# A minibinder against a MerR-type helix-turn-helix domain

The starting design is a helical minibinder of 63 residues with no well-defined seat on its target, an HTH merR-type domain-containing protein from Pseudomonadota. All structures and binding outcomes here come from computed models of the complex, not from measurement.

Target sequence: MRIGELSRLTATPVDTIRHYEREGLLAPPPRTDAGYRVYGPPDAERLYFIRRCRSLDMNLAEVRALLALQGEGHDGANGAGVHALLDAHIGHVSARIAALQELEKELRALRARCQGDEPACAILESLAEPGAELPPKSHIGNSH

Starting binder: SLSEAEIRAQFLEHLDTLRDEFPGYSDATLFQAFRQYIAYKEENGDDDDEDFDAFTFLRRYLQ

Predicted structure:
């Protein structure tokens, strides 16, 4: 099949398929005499695997590591390596959950400024009061 | 030629991978670079070239 059909079949953009070829996640396809790339069922299967990994929020480096472990010859022989890689990814996800939990605490504290009989605008006044200015995001570390 | 809505739809399809490959850039910066890629592709008509796609273009454009 041509790259356009592979793209539609796997819901993967053409430019992403080309990027995966360049990065070694997809094998270089053979070409026709006219120079067109020719893809087969193994290429679609590889793209489905990549999409499943991406749906778990794995980046391309993590996907590449999983593909390397799969290519070492047996699924069972690489179980410890797969477990270690997945545990590291769970660690990354847990760190993001902790960061979102801190953001939630900050929002709840802000919302609590309007508990009871306080005016509806108390939250807006609280956001405006600390000098009425947003912290400059680019001023960290600036000095002469 | 592609409309603004079509360009944005294509950009959104690539966005997660663009963020992974260009982590130091905002979505707005990535979108502007992607628009330049679409404009270049429409003028030059290059398709199926292994060395030319959005990722190779943006890597050079964003330097």
């Amino acid at each position: 099949m041509r790259i356009g059909e592979l793209s539609r079949l796997t819901a993967t953009p053409v430019d992403t398929i080309r990027h995966y070829e360049r990065e070694g996640l997809l094998a270089p396809p053979p070409r026709t005499d006219a120079g067109y790339r020719v893809y087969g069922p193994p290429d679609a299967e590889r793209l489905y695997f990549i999409r499943r990994c991406r749906s778990l929020d794995m980046n391309l480096a993590e996907v590449r590591a999983l593909l390397a472990l799969q290519g070492e010859g047996h699924d069972g022989a690489n179980g410890a390596g797969v477990h270690a890689l997945l545990d590291a990814h769970i660690g990354h996800v847990s760190a993001r959950i902790a960061a979102l939990q801190e953001l939630e605490k900050e929002l709840r504290a802000l919302r609590a400024r309007c508990q009871g009989d306080e005016p509806a605008c108390a939250i807006l006044e609280s956001l405006a009061e600390p000098g009425a200015e947003l912290p400059p995001k680019s001023h960290i570390g600036n000095s002469h | 030629s592609l409309s603004e809505a079509e360009i944005r739809a294509q950009f959104l399809e690539h966005l997660d991978t663009l963020r992974d490959e260009f982590p130091g850039y905002s979505d707005a910066t990535l979108f502007q670079a992607f628009r330049q890629y679409i404009a270049y592709k429409e003028e030059n008509g290059d398709d199926d070239d292994e060395d030319f796609d959005a990722f190779t273009f943006l890597r050079r454009y964003l330097q």

Each design is made from the best one so far, the template. Mutations are always in the binder, and target residues are labelled as such.

## Helix 1 and its neighbours

The first design changes E to Q at position 13, H to Y at 14, D to E at 20 and E to A at 21. Compared with the start, it shows a gain in predicted affinity.

The binder now has a defined pose. E20 forms a salt bridge with target R54, lies against target N59 and hydrogen-bonds to the backbone of target L60. Y14 rests on target P13 and D15, while Q13 and A21 only graze target P13 and H19, respectively. Glutamate's reach and the tyrosine ring look the likeliest contributors, though neither is tested alone. All four mutations enter the template.

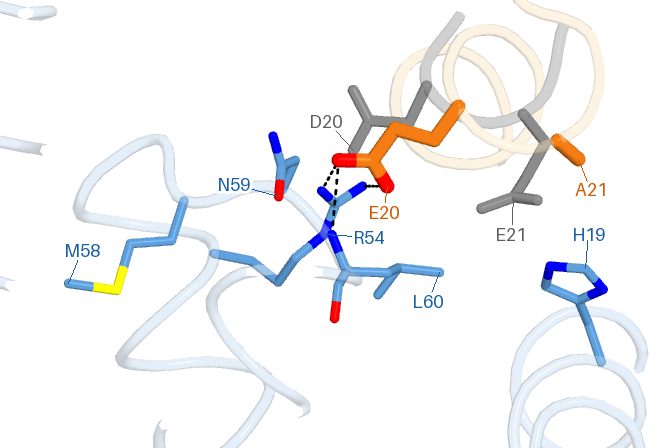
D to E at 20 and E to A at 21, with old side chains gray, new ones orange, and target residues including H19, R54 and L60 blue. Here and below, any dashes link polar atoms that lie close in one sampled model; some don't hold up in repeat predictions, and the text doesn't count them.

With E to I at position 20, A to K at 54 and F to N at 55, the binder is predicted to bind far less readily. It loses its defined pose, so explanations must be inferred from the template, which stays. Isoleucine cannot pair with target R54, and asparagine offers little to replace the F55 ring against target D15 and H19.

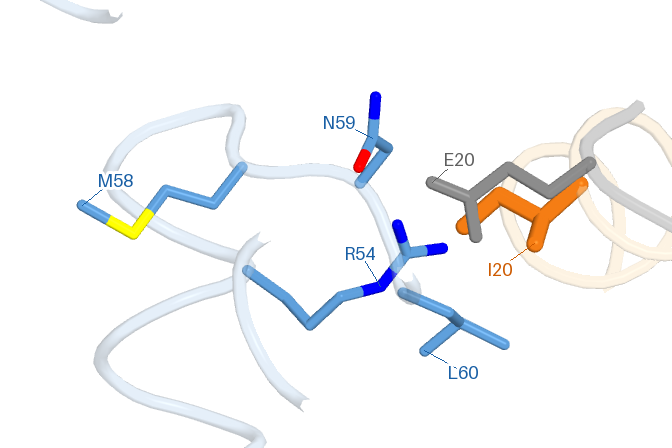
E to I at 20, overlaid on the template's pose beside target R54, N59 and L60.

Changing Y to Q at position 14, D to S at 16, E to G at 20 and F to S at 55 sharply reduces modelled binding. Both rings beside target D15 go, along with the salt bridge to target R54, and glycine may also loosen helix 1. The template is unchanged.

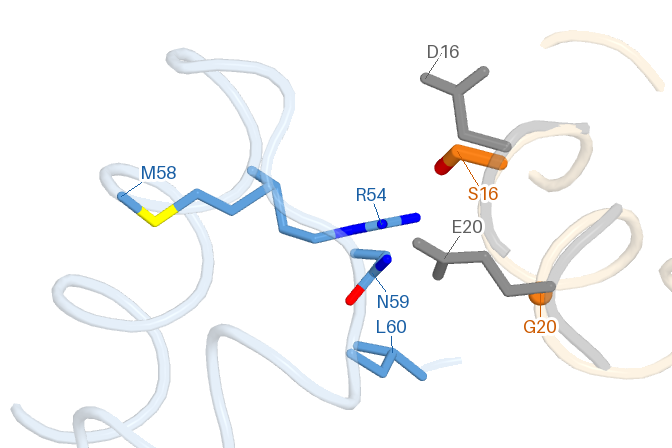
E to G at 20 and D to S at 16, overlaid on the template's pose near target R54 and L60.

The design carrying D to S at position 16, T to E at 17, E to R at 20 and E to V at 50 shows a large loss of predicted affinity and is dropped. In the template, T17 and E20 both bond to target R54, which an arginine would probably repel. Valine also gives up E50's salt bridges to target R31 and R37.

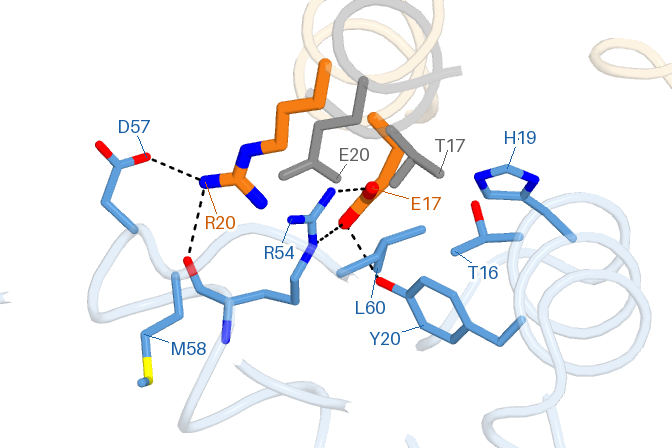
E to R at 20 and T to E at 17, with target H19, R54 and L60.

## The acidic loop and the surface around target D15

With Y to K at position 14, Y to R at 37, E to Q at 50 and T to A at 56, the binder is expected to engage much less readily. Y14 lies against target D15 and Y37 hydrogen-bonds to it. Positive charges might seem natural partners for that aspartate, but may not reproduce the tyrosines' fit. The template stands.

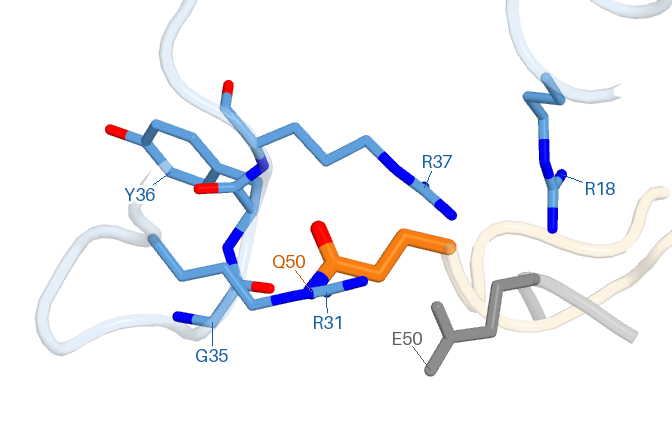
E to Q at 50, overlaid on the template's pose near target R18, R31 and R37.

Mutating Y to E at position 14, E to D at 50, D to R at 53 and F to W at 55 greatly weakens computed binding. Charge offers a plausible reason: E14 would face target D15, and R53 would face target R22, formerly D53's salt-bridge partner. Tryptophan may also be too bulky beside target H19. None is kept.

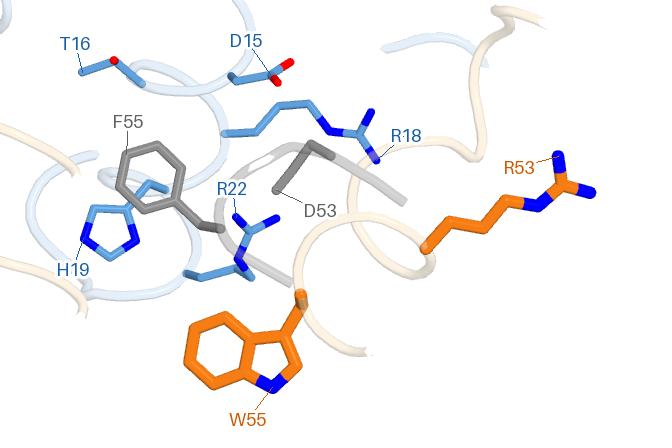
F to W at 55 and D to R at 53, overlaid on the template's pose by target D15, H19 and R22.

Against the template, the design with T to R at position 17, E to L at 20, Y to N at 37 and D to Y at 49 has far lower predicted affinity and is set aside. Target R54 loses its acidic partner and is offered another arginine. D49 holds target R18 through a backbone hydrogen bond, so its replacement is harder to interpret.

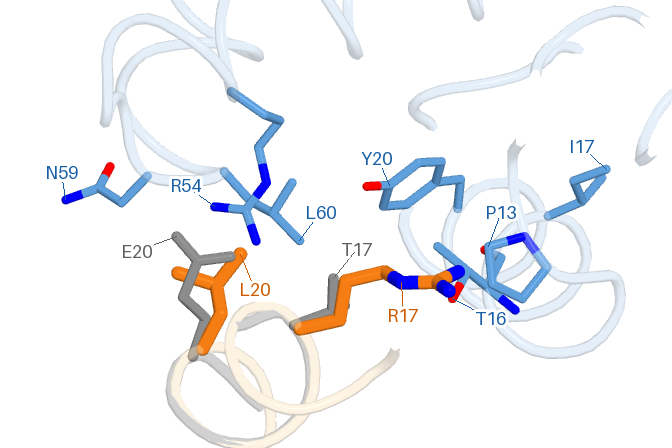
E to L at 20 and T to R at 17, overlaid on the template's pose near target Y20, R54 and L60.

Given Y to R at position 14, D to L at 16, D to H at 49 and F to L at 55, the binder is modelled as binding far less readily. Leucine keeps position 55 hydrophobic but lacks a flat face for target D15 and H19, and the ring at 14 disappears too. Shape may matter here as much as hydrophobicity. The template remains.

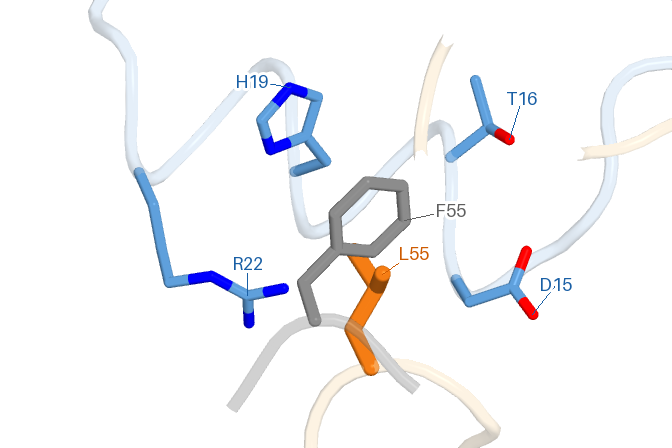
F to L at 55, with target D15, T16, H19 and R22.

Changing D to Y at position 16, T to Q at 17, E to V at 20 and D to Q at 48 strongly reduces predicted binding, and the design is discarded. D16 and D48 make only glancing contacts, so suspicion falls mainly on E20's lost bonds to target R54 and L60.

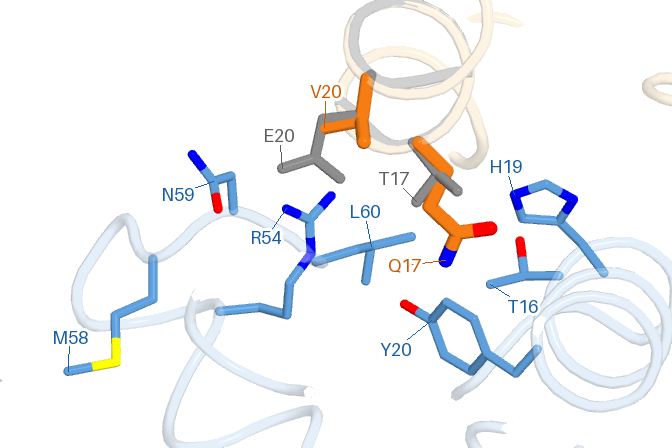
T to Q at 17 and E to V at 20, overlaid on the template's pose beside target H19, R54 and L60.

The binder carrying D to E at position 49, F to E at 52 and A to R at 54 shows a steep fall in computed affinity. The contacts do not readily explain it: F52 only brushes target R18, and the hydrogen bonds at 49 and 54 involve backbone. Perhaps the loop changes shape. The template is retained.

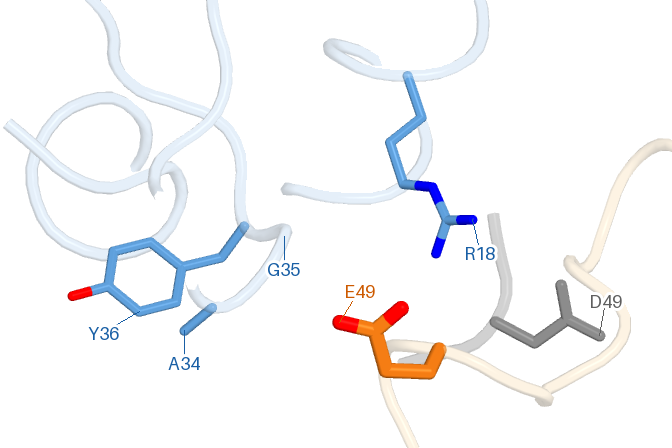
D to E at 49, overlaid on the template's pose near target R18 and Y36.

With Y to I at position 14, D to P at 16, D to M at 51 and T to K at 56, the binder is predicted to bind much less readily. Proline probably disrupts helix 1, isoleucine removes the ring from target P13 and D15, and lysine brings positive charge near target R22. Nothing carries forward.

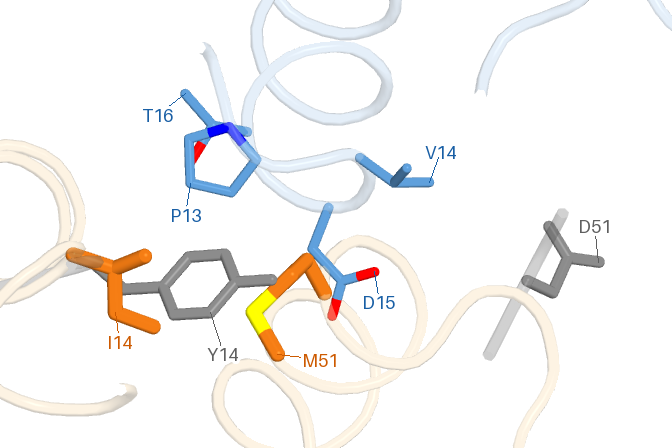
Y to I at 14 and D to M at 51, overlaid on the template's pose with target P13, V14 and D15.

Mutating S to G at position 1, Q to E at 13, Y to L at 14 and A to L at 54 greatly reduces modelled binding, leaving the template in place. S1 has no stable contact and Q13 scarcely meets target P13. That points toward positions 14 and 54, both against target D15, although this design cannot separate them.

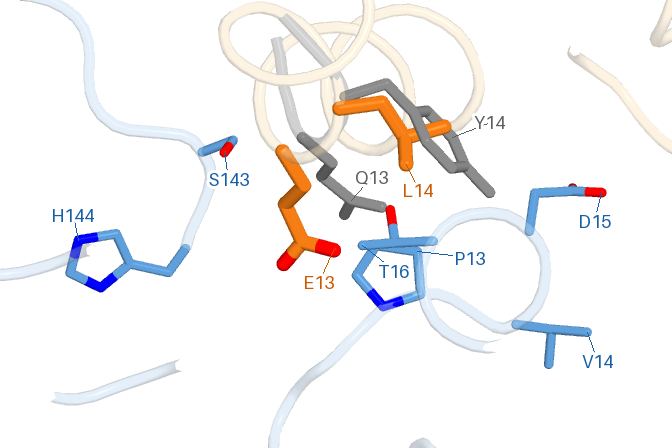
Y to L at 14 and Q to E at 13, with target P13, D15 and T16.

## Helix 1, the loop and the start of helix 3

Compared with the template, the design carrying T to V at position 17, D to E at 48, E to S at 50 and A to L at 54 gains predicted affinity.

V17 still sits against target H19 but gives up the hydrogen bond to target R54. S50 loses the salt bridges to target R31 and R37, yet its neighbours appear to compensate: D51 pairs with target R37, D49 meets target Y36, and E48 reaches target I3 and makes a backbone hydrogen bond to target R37. E20 also settles against target L60. L54 keeps alanine's contacts with target D15, which makes losing Y14 the likelier problem in the previous design. This becomes the template.

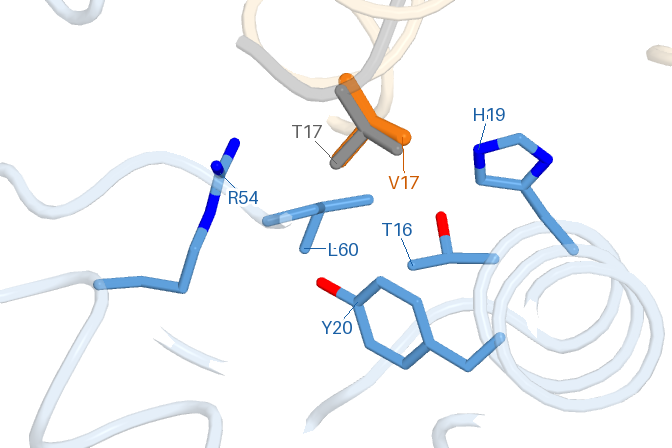
T to V at 17, with target H19, Y20 and R54.

With Y to N at position 14, R to N at 19, E to H at 20 and D to R at 53, the binder is expected to bind far less readily. In this template D53 bridges target R18 and R22, so reversing its charge is probably costly. The Y14 ring and E20 carboxylate vanish as well. The design goes no further.

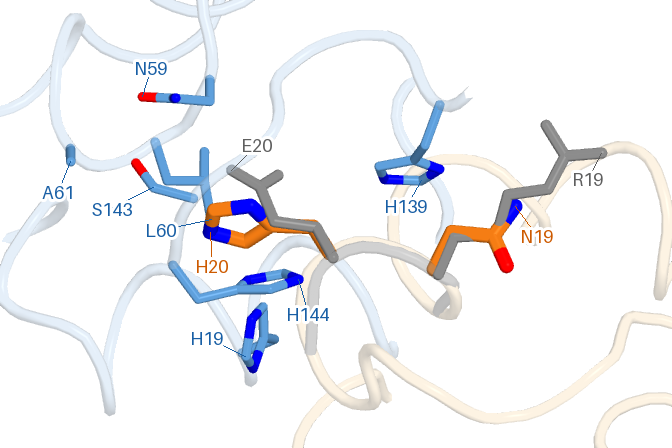
E to H at 20 and R to N at 19, overlaid on the template's pose by target N59, L60 and A61.

Changing I to K at position 7, D to L at 46 and T to Q at 56 greatly boosts predicted binding. The longer Q56 lies along target R22, which threonine only skimmed, and E48 gains contact with target V14. Positions 7 and 46 have no stable target contact before or after, but could act through the fold or loop, so Q56 cannot take sole credit. All three join the template.

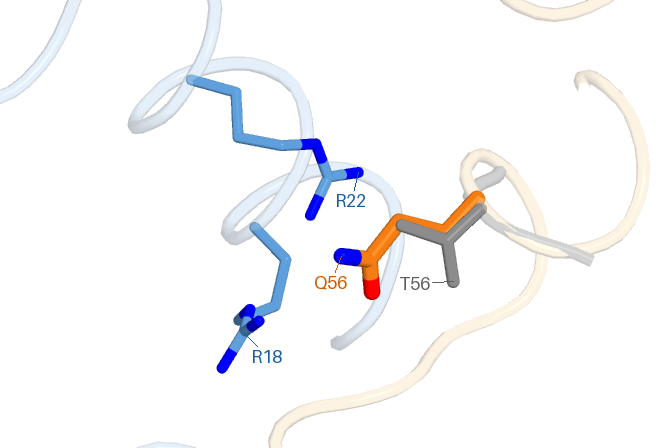
T to Q at 56, with target R18 and R22.

The design with D to N at position 16, E to D at 20, D to E at 53 and L to H at 54 shows a large loss of modelled affinity. In the template, which stays, D16 and E20 both form salt bridges with target R54. Asparagine removes one charge, and aspartate may hold the other too far away to span target R54 and L60.

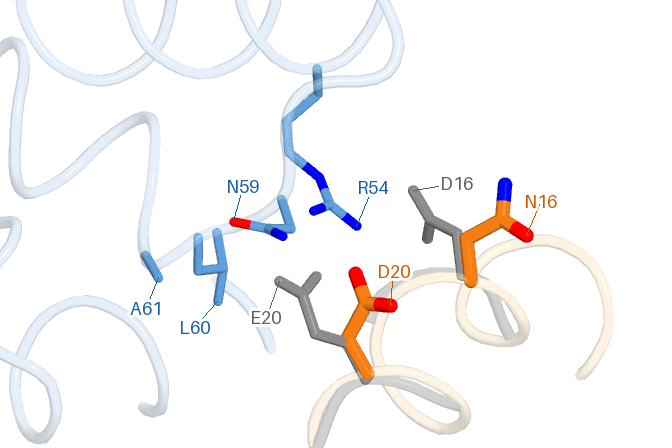
E to D at 20 and D to N at 16, overlaid on the template's pose near target R54, N59 and L60.

Given S to N at position 50, L to M at 54 and F to L at 55, the binder is predicted to bind much less readily, and the template holds. S50 has only marginal contacts, and methionine could keep the backbone bond to target D15. Losing the ring against target D15 and H19 is the simplest explanation, this time with Y14 intact.

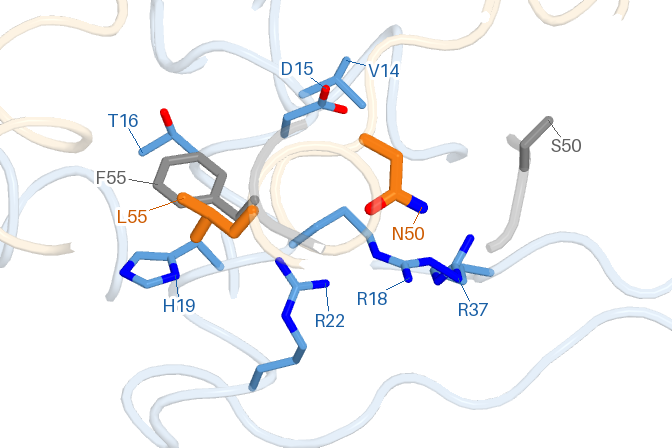
F to L at 55 and S to N at 50, overlaid on the template's pose with target D15, H19 and R37.

Mutating D to T at position 16, D to I at 49, D to P at 53 and F to Y at 55 sharply lowers computed binding. The lost aspartates all form salt bridges in the template: D16 with target R54, D49 with target R2, and D53 with target R18 and R22. Their removal could explain the result whatever the tyrosine does. These mutations are not kept.

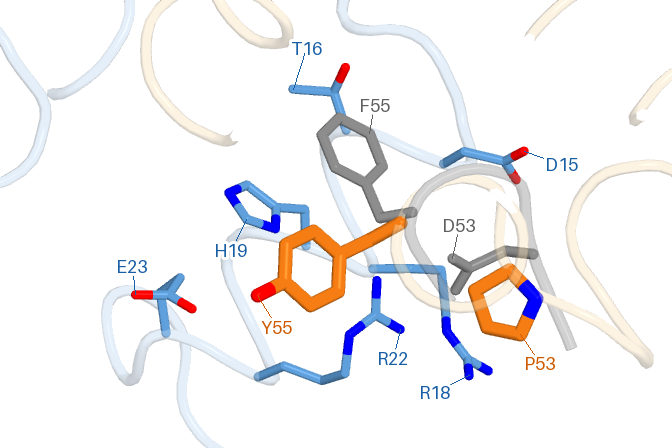
F to Y at 55 and D to P at 53, overlaid on the template's pose by target D15, R18, H19 and R22.

## The whole interface

The best design is the template completed by K7, L46 and Q56. It has a confidently modelled interface and far better predicted binding than the start.

Final binder: SLSEAEKRAQFLQYLDVLREAFPGYSDATLFQAFRQYIAYKEENGLDEDSDFDLFQFLRRYLQ

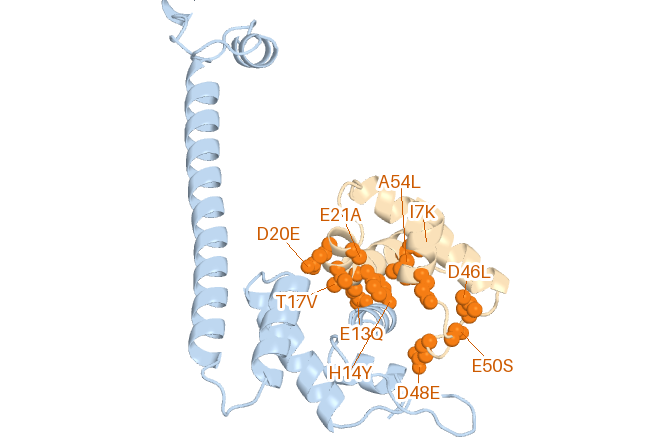
The final complex, with the target pale blue, the binder pale orange and side chains that differ from the start as orange spheres.

The predictions favor acids facing the target's arginines, with rings and other nonpolar groups over target P13, D15 and H19. Because mutations always come in groups, each positional preference is an inference.

On helix 1, the models favor tyrosine at 14, aspartate at 16, a compact residue such as valine at 17, and glutamate at 20 to reach both target R54 and the target L60 backbone. In the loop, E48 rests on target V14, while D49, D51 and D53 between them engage target R2, R18, R22, R31 and R37; position 50 need not be acidic. Helix 3 suits alanine or leucine at 54, phenylalanine at 55 and glutamine at 56.

Every design that replaces Y14, E20, D53 or F55 fares far worse in the models, even when the substitute is chemically similar. The predictions therefore favor keeping those residues, and avoiding both positive charge opposite the target's arginines and helix breakers within helix 1.